# Nanobody variants against a Corynebacterium DUF218 domain-containing protein

Target, the DUF218 domain-containing protein (possibly a single domain of it): MFRKESTILVLGSKVRGAQPGHVLRWRLEHALELSRHTTGPIVVSGKGEAYVMDDWLIRHGVDYRRLIVEPEATSTNENIENAHALLPDTHEWLVVTSDFHKLRTLAWARHLGVPIRVSSAVTKPPFRVNNFVRECFALPHSLLRIAWRRLLA

Starting nanobody, numbered sequentially along the chain: EVQLVESGGGLVQPGGSLRLSCAASGRTFSRYNMAWFRQAPGQEREFVAGIRPSSEFTLYADSVRGRFTNSRDNSKNTLYLQMNSLRAEDTAVYYCAANSSLIRKDLENPSGYDYWGQGTLVTVSS

All structures and effects on binding described here are computed predictions, not laboratory measurements.

## CDR2 and CDR1 at the target surface

The first variant changes binder phenylalanine 57 to leucine, in CDR2, where the ring rests against target Ile58 and Tyr64. Predicted affinity decreases, and the starting design remains the incumbent. The complex cannot be placed with confidence, so the new contacts are unknown. Leucine may lack the broad, flat surface needed to cover both target residues.

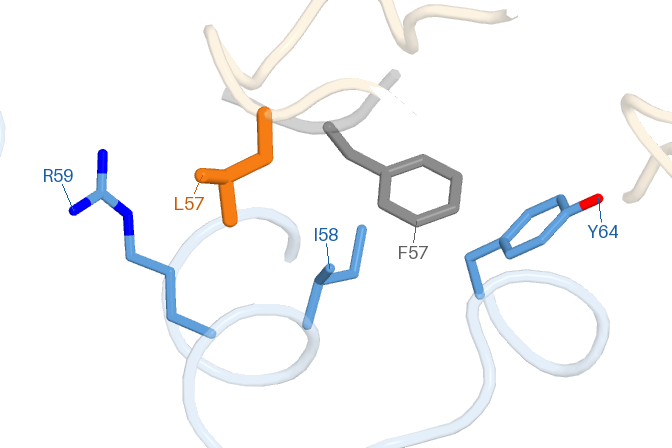
Phenylalanine 57 to leucine beside target Ile58, Arg59 and Tyr64, with the old side chain gray, the new one orange and target residues blue. The close-ups each come from a single predicted structure, whose polar contacts are dashed; a bond that most other predictions lack is treated as absent in the text.

The next variant combines phenylalanine 57 to valine with arginine 104 to proline, in CDR3, where the arginine only grazes target Arg65 and Leu67. The pair is disfavored by the calculation. Val57 reaches target Ile58 but not Tyr64, Pro104 lies against target Arg65 and Ile68, and binder Glu56 leaves target Asp55. A need for a large ring at 57 would fit both variants so far, although the proline may share responsibility.

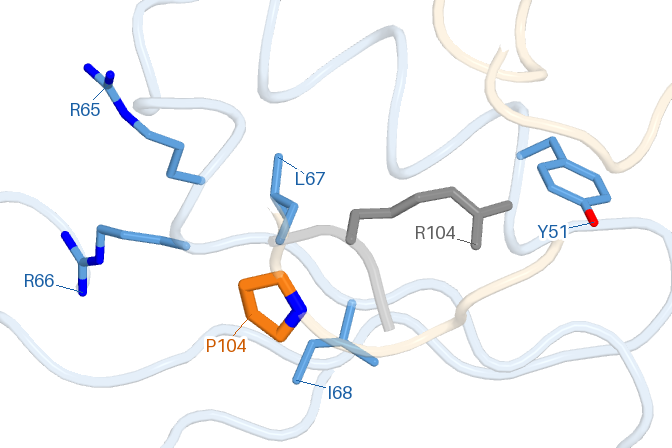
Arginine 104 to proline, with target Tyr51, Arg65, Arg66, Leu67 and Ile68.

In CDR1, the replacement of arginine 31 to asparagine involves a side chain that forms a salt bridge with target Glu72. Predicted affinity is essentially unchanged, and the incumbent stays. Asn31 and binder Ser101 both gain hydrogen bonds to target Tyr51, which may offset the missing charge pair.

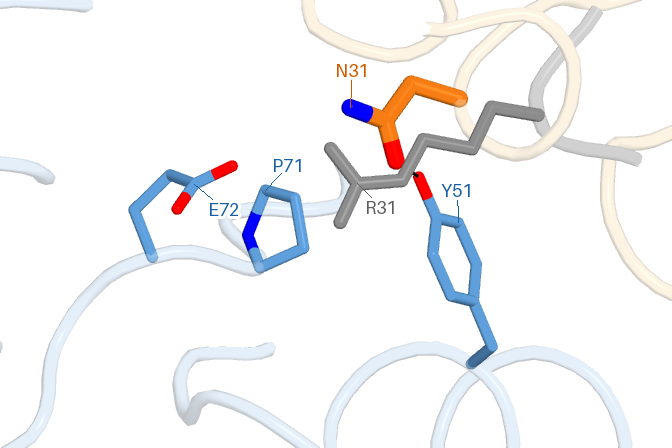
Arginine 31 to asparagine, with target Tyr51, Pro71 and Glu72.

## CDR3 and the strand around target Val69

The binder's CDR3 is next changed by serine 101 to alanine, at a residue with no persistent target contact. This is expected to enhance affinity, and the variant becomes the incumbent. The backbone of Ala101 hydrogen-bonds to that of target Val69, and binder Asp106 gains a hydrogen bond to target Tyr64. A methyl group cannot make such bonds itself, so removing the hydroxyl probably lets the loop settle against the target strand.

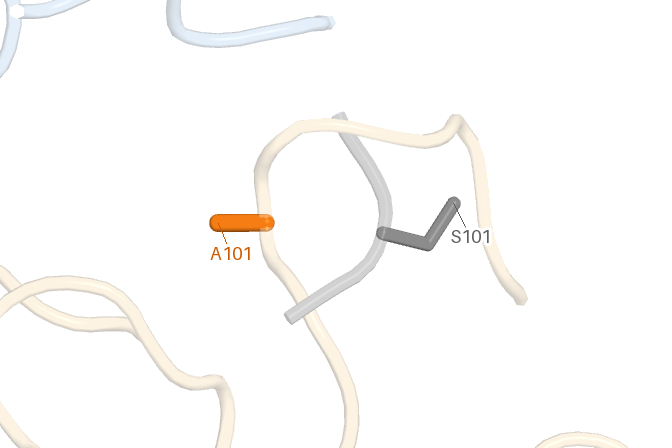
Serine 101 to alanine, with the old binder superposed on the new pose and no target residue near enough to draw.

Alanine 101 to phenylalanine is then paired with leucine 107 to histidine. In the incumbent, Ala101 bonds to the target Val69 backbone, while Leu107 lies against target Tyr64 and hydrogen-bonds to it through its own backbone. Predicted affinity decreases sharply, and no reliable binding geometry emerges. A bulky ring could crowd the strand, and a polar imidazole could suit Tyr64 poorly, but the effects cannot be separated.

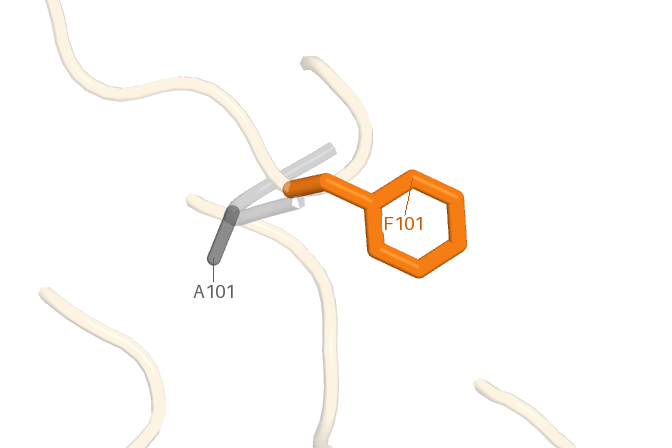
Alanine 101 to phenylalanine, with the variant superposed on the earlier pose and no target residue near enough to draw.

Another variant changes isoleucine 103 to tryptophan, at a binder position that now only brushes target Ile68. The replacement is expected to hurt. Trp103 reaches target Leu86, but the hydrogen bonds from binder Ala101 to target Val69 and from binder Asp106 to target Tyr64 both disappear. The large indole seems to gain its contact by displacing the loop.

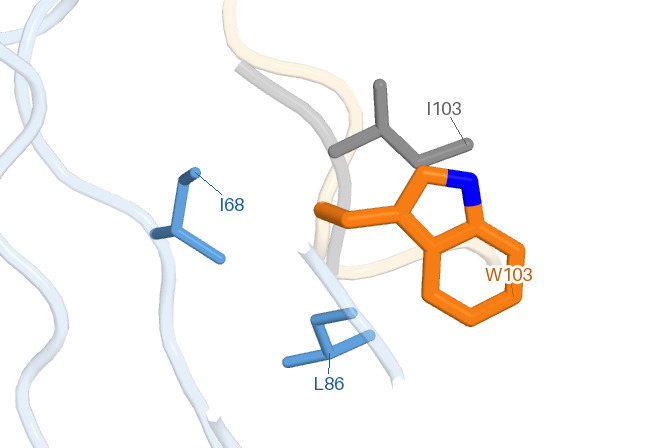
Isoleucine 103 to tryptophan, with target Ile68 and Leu86.

Arginine 31 to asparagine returns, this time alongside leucine 102 to alanine. Binder Arg31 pairs with target Glu72, and binder Leu102 sits against target Pro71. The combination is computed to be strongly favorable, and both replacements enter the incumbent.

Asn31 now hydrogen-bonds to the target Val69 backbone and lies against Val69 and Pro71, while Ala102 meets target Leu86. Binder Ala101 adds packing with target Val69, as does binder Ser54 with target Tyr51. Shortening residue 102 may make room for Asn31 near Pro71. The asparagine was neutral earlier, but that design still had Ser101, so neither replacement can take sole credit.

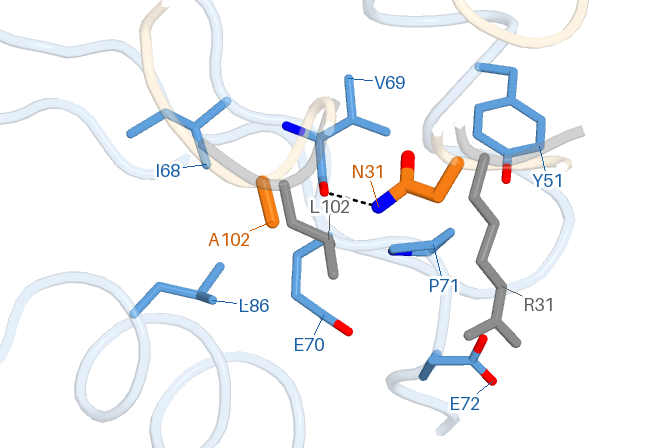
Arginine 31 to asparagine and leucine 102 to alanine, with target residues including Tyr51, Val69, Pro71, Glu72 and Leu86.

## The helical surface from target Tyr51 to Arg65

In CDR2, serine 54 to glycine removes the binder side chain that rests on target Tyr51. The calculation shows no clear preference, and serine is retained. Gly54 makes only glancing contact with target Tyr51 and Asp55, suggesting that the serine's packing contributes little.

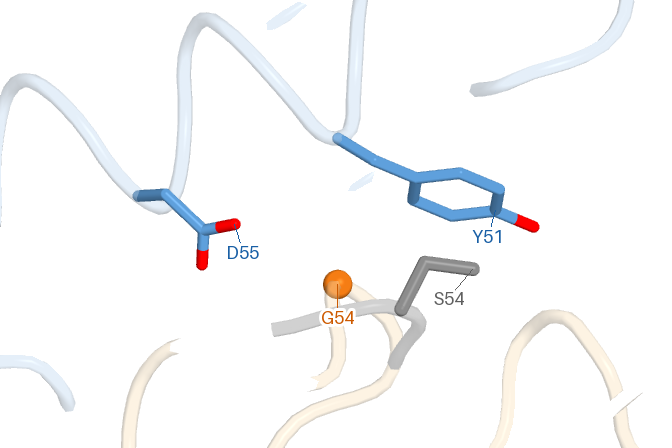
Serine 54 to glycine, with target Tyr51 and Asp55.

One variant joins arginine 104 to methionine with aspartate 106 to phenylalanine. By now binder Arg104 lies across target Pro41, Arg66 and Ile68 and hydrogen-bonds to the Arg65 backbone. Binder Asp106 has a hydrogen bond to target Tyr64 and a salt bridge with Arg65. The pair is expected to reduce affinity greatly.

Met104 makes no lasting contact, and Phe106 merely leans on target Arg65. Binder Glu108 picks up a hydrogen bond to target Tyr64, but in CDR1, Ser30 loses its backbone bond to target Tyr51 and Asn31 leaves target Val69. Neither new side chain can reproduce the old hydrogen bonds, which may unsettle the wider interface.

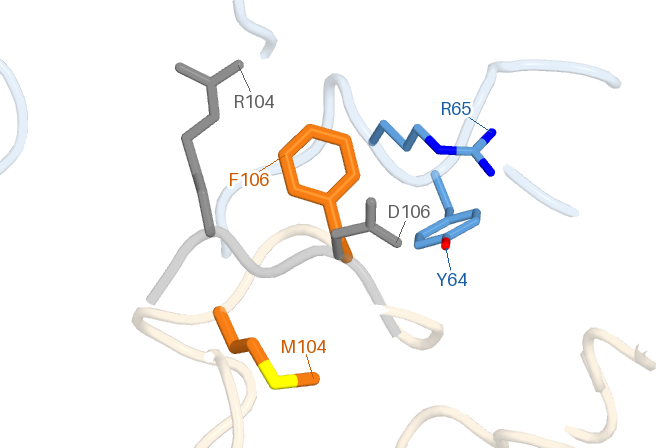
Arginine 104 to methionine and aspartate 106 to phenylalanine, with target Tyr64 and Arg65 and the old binder superposed on the new pose.

Arginine 52 to phenylalanine alters a CDR2 residue that forms a salt bridge with target Asp54 and lies along target Tyr64. The calculation strongly disfavors it, and the predicted pose is too uncertain to interpret. A nonpolar ring would presumably leave the target carboxylate without a partner.

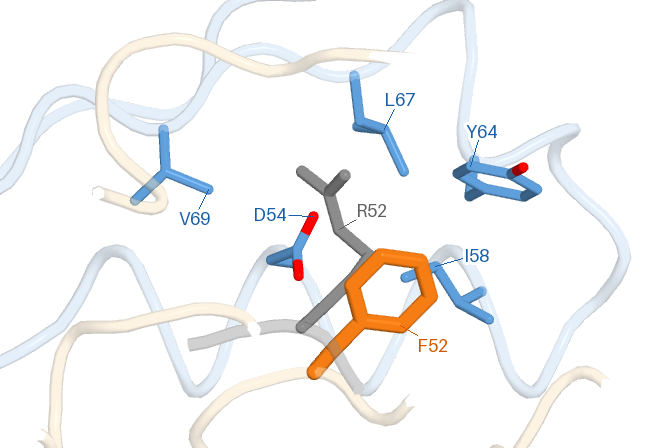
Arginine 52 to phenylalanine, with target Asp54, Ile58, Tyr64, Leu67 and Val69.

Aspartate 106 to alanine changes only the binder residue that links target Tyr64 and Arg65. A large decrease in affinity is predicted. Ala106 scarcely reaches either, and binder Ser54 loses its contact with target Tyr51. Binder Glu108 again hydrogen-bonds to target Tyr64, apparently without compensating. The carboxylate at 106 therefore seems important, and its removal could explain much of the result for the 104 and 106 pair.

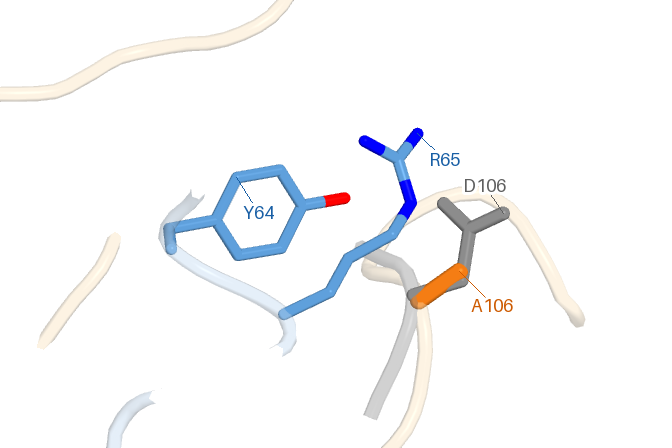
Aspartate 106 to alanine, with target Tyr64 and Arg65.

The neighboring replacement, leucine 107 to phenylalanine, concerns the binder's packing and backbone hydrogen bond with target Tyr64. It is computed to be highly unfavorable. Phe107 keeps both interactions, so the local contacts do not explain the result. However, binder Asn31 abandons target Val69 and Pro71 for a hydrogen bond to Tyr51, suggesting that the ring shifts how the whole nanobody sits.

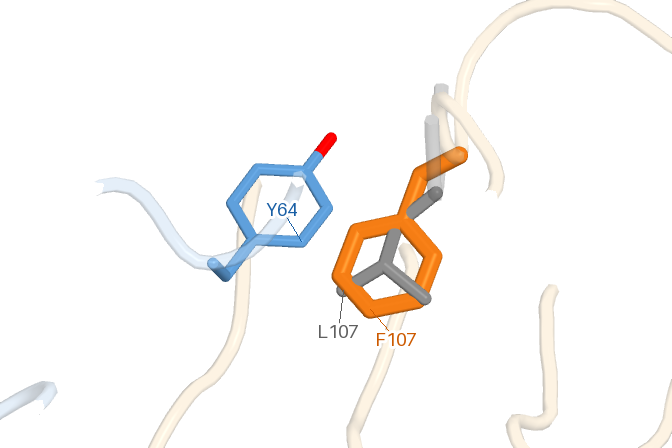
Leucine 107 to phenylalanine, with target Tyr64.

## Side-chain polarity in CDR3 and CDR2

Isoleucine 103 to glutamate puts a charge at a binder position that lightly touches target Leu67 and Ile68. Predicted affinity increases, and this variant becomes the incumbent. Glu103 touches the same residues just as lightly. Binder Asp106 and Glu108 both lose their salt bridges with target Arg65, although Asp106 still lies against it and keeps its bond to Tyr64. These contacts do not account for the gain; a largely exposed position may simply suit a polar residue better than isoleucine or tryptophan.

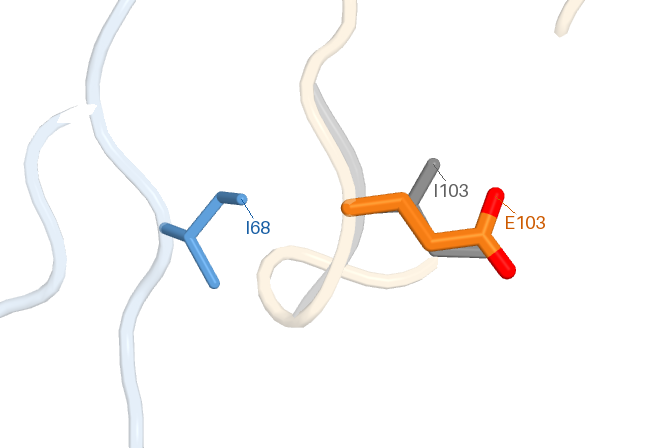
Isoleucine 103 to glutamate, with target Ile68.

Glutamate 56 to serine removes a binder carboxylate lying against the like charge of target Asp55. The replacement is expected neither to help nor to hurt, so Glu56 stays. Ser56 hydrogen-bonds to target Asp55, which looks like a better chemical match, but solvent may already screen the original repulsion.

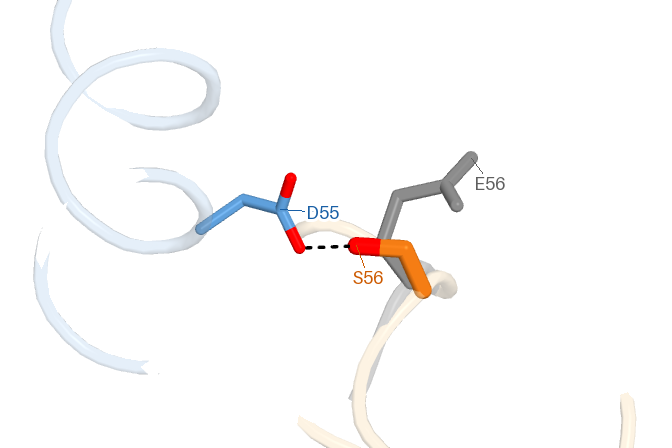
Glutamate 56 to serine, with target Asp55.

Arginine 52 to lysine keeps the positive charge of the binder residue that contacts target Asp54 and Tyr64. Predicted affinity decreases substantially. Lys52 preserves the salt bridge but lies against target Ile58 instead of Tyr64. Binder Glu56 gains a salt bridge with target Arg59, while binder Asn31 loses target Val69 and Pro71. Together with the phenylalanine variant, this suggests that the site needs both the charge and the flat shape of arginine's guanidinium group.

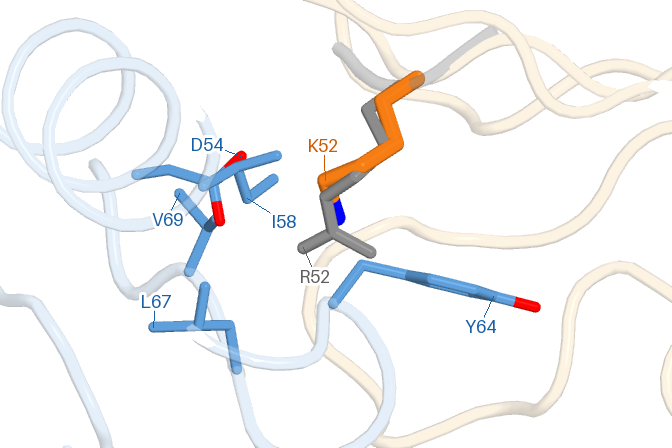
Arginine 52 to lysine, with target Asp54, Ile58, Tyr64, Leu67 and Val69.

Leucine 107 to glutamine places a polar amide where the binder's leucine meets target Tyr64. This is expected to reduce affinity, and the incumbent stands. Gln107 retains the packing and backbone hydrogen bond, and binder Asp106 and Glu108 regain their salt bridges with target Arg65. Yet binder Arg52 no longer lies against target Tyr64, nor binder Asn31 against target Val69. Leucine's compact, nonpolar shape may support the surrounding contacts better than any alternative tried here.

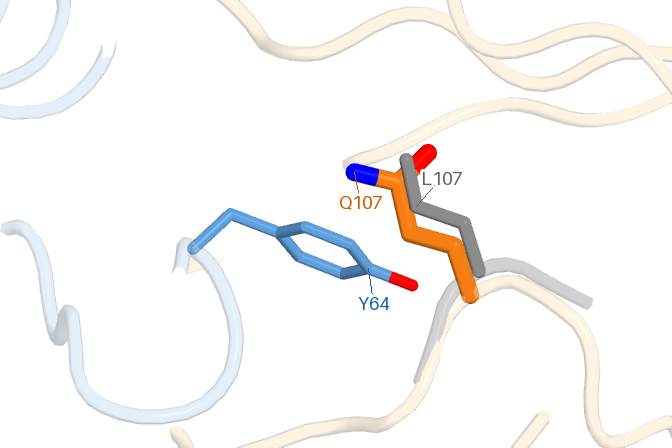
Leucine 107 to glutamine, with target Tyr64.

## The assembled interface

The best design overall carries arginine 31 to asparagine, serine 101 to alanine, leucine 102 to alanine and isoleucine 103 to glutamate. Its predicted affinity is far above that of the starting nanobody, and its interface is modelled with confidence.

Its sequence is: EVQLVESGGGLVQPGGSLRLSCAASGRTFSNYNMAWFRQAPGQEREFVAGIRPSSEFTLYADSVRGRFTNSRDNSKNTLYLQMNSLRAEDTAVYYCAANSAAERKDLENPSGYDYWGQGTLVTVSS

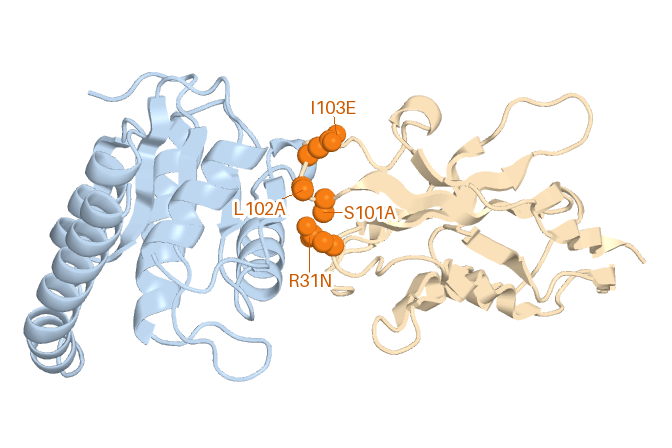
The complete complex, with the target pale blue, the binder pale orange and side chains that differ from the start shown as orange spheres.

The predictions favor a binder that surrounds target Tyr64. This takes arginine at 52, also paired with target Asp54; an aromatic ring at 57, also covering target Ile58; aspartate at 106 as a hydrogen-bond partner; and leucine at 107. Along the target strand, they favor alanine at 101 against Val69, together with the combination of Asn31 and Ala102 and a glutamate at 103. Binder Arg104 makes extensive contacts, although it was never changed alone.

The calculations disfavor smaller aliphatic residues at 57, lysine or phenylalanine at 52, loss of the carboxylate at 106, tryptophan at 103, and aromatic or polar replacements at 107. Binder positions 54 and 56 tolerate the smaller residues tried. Extra salt bridges with target Arg59 or Arg65 are not expected to make up for disturbed contacts at Tyr64 and Val69.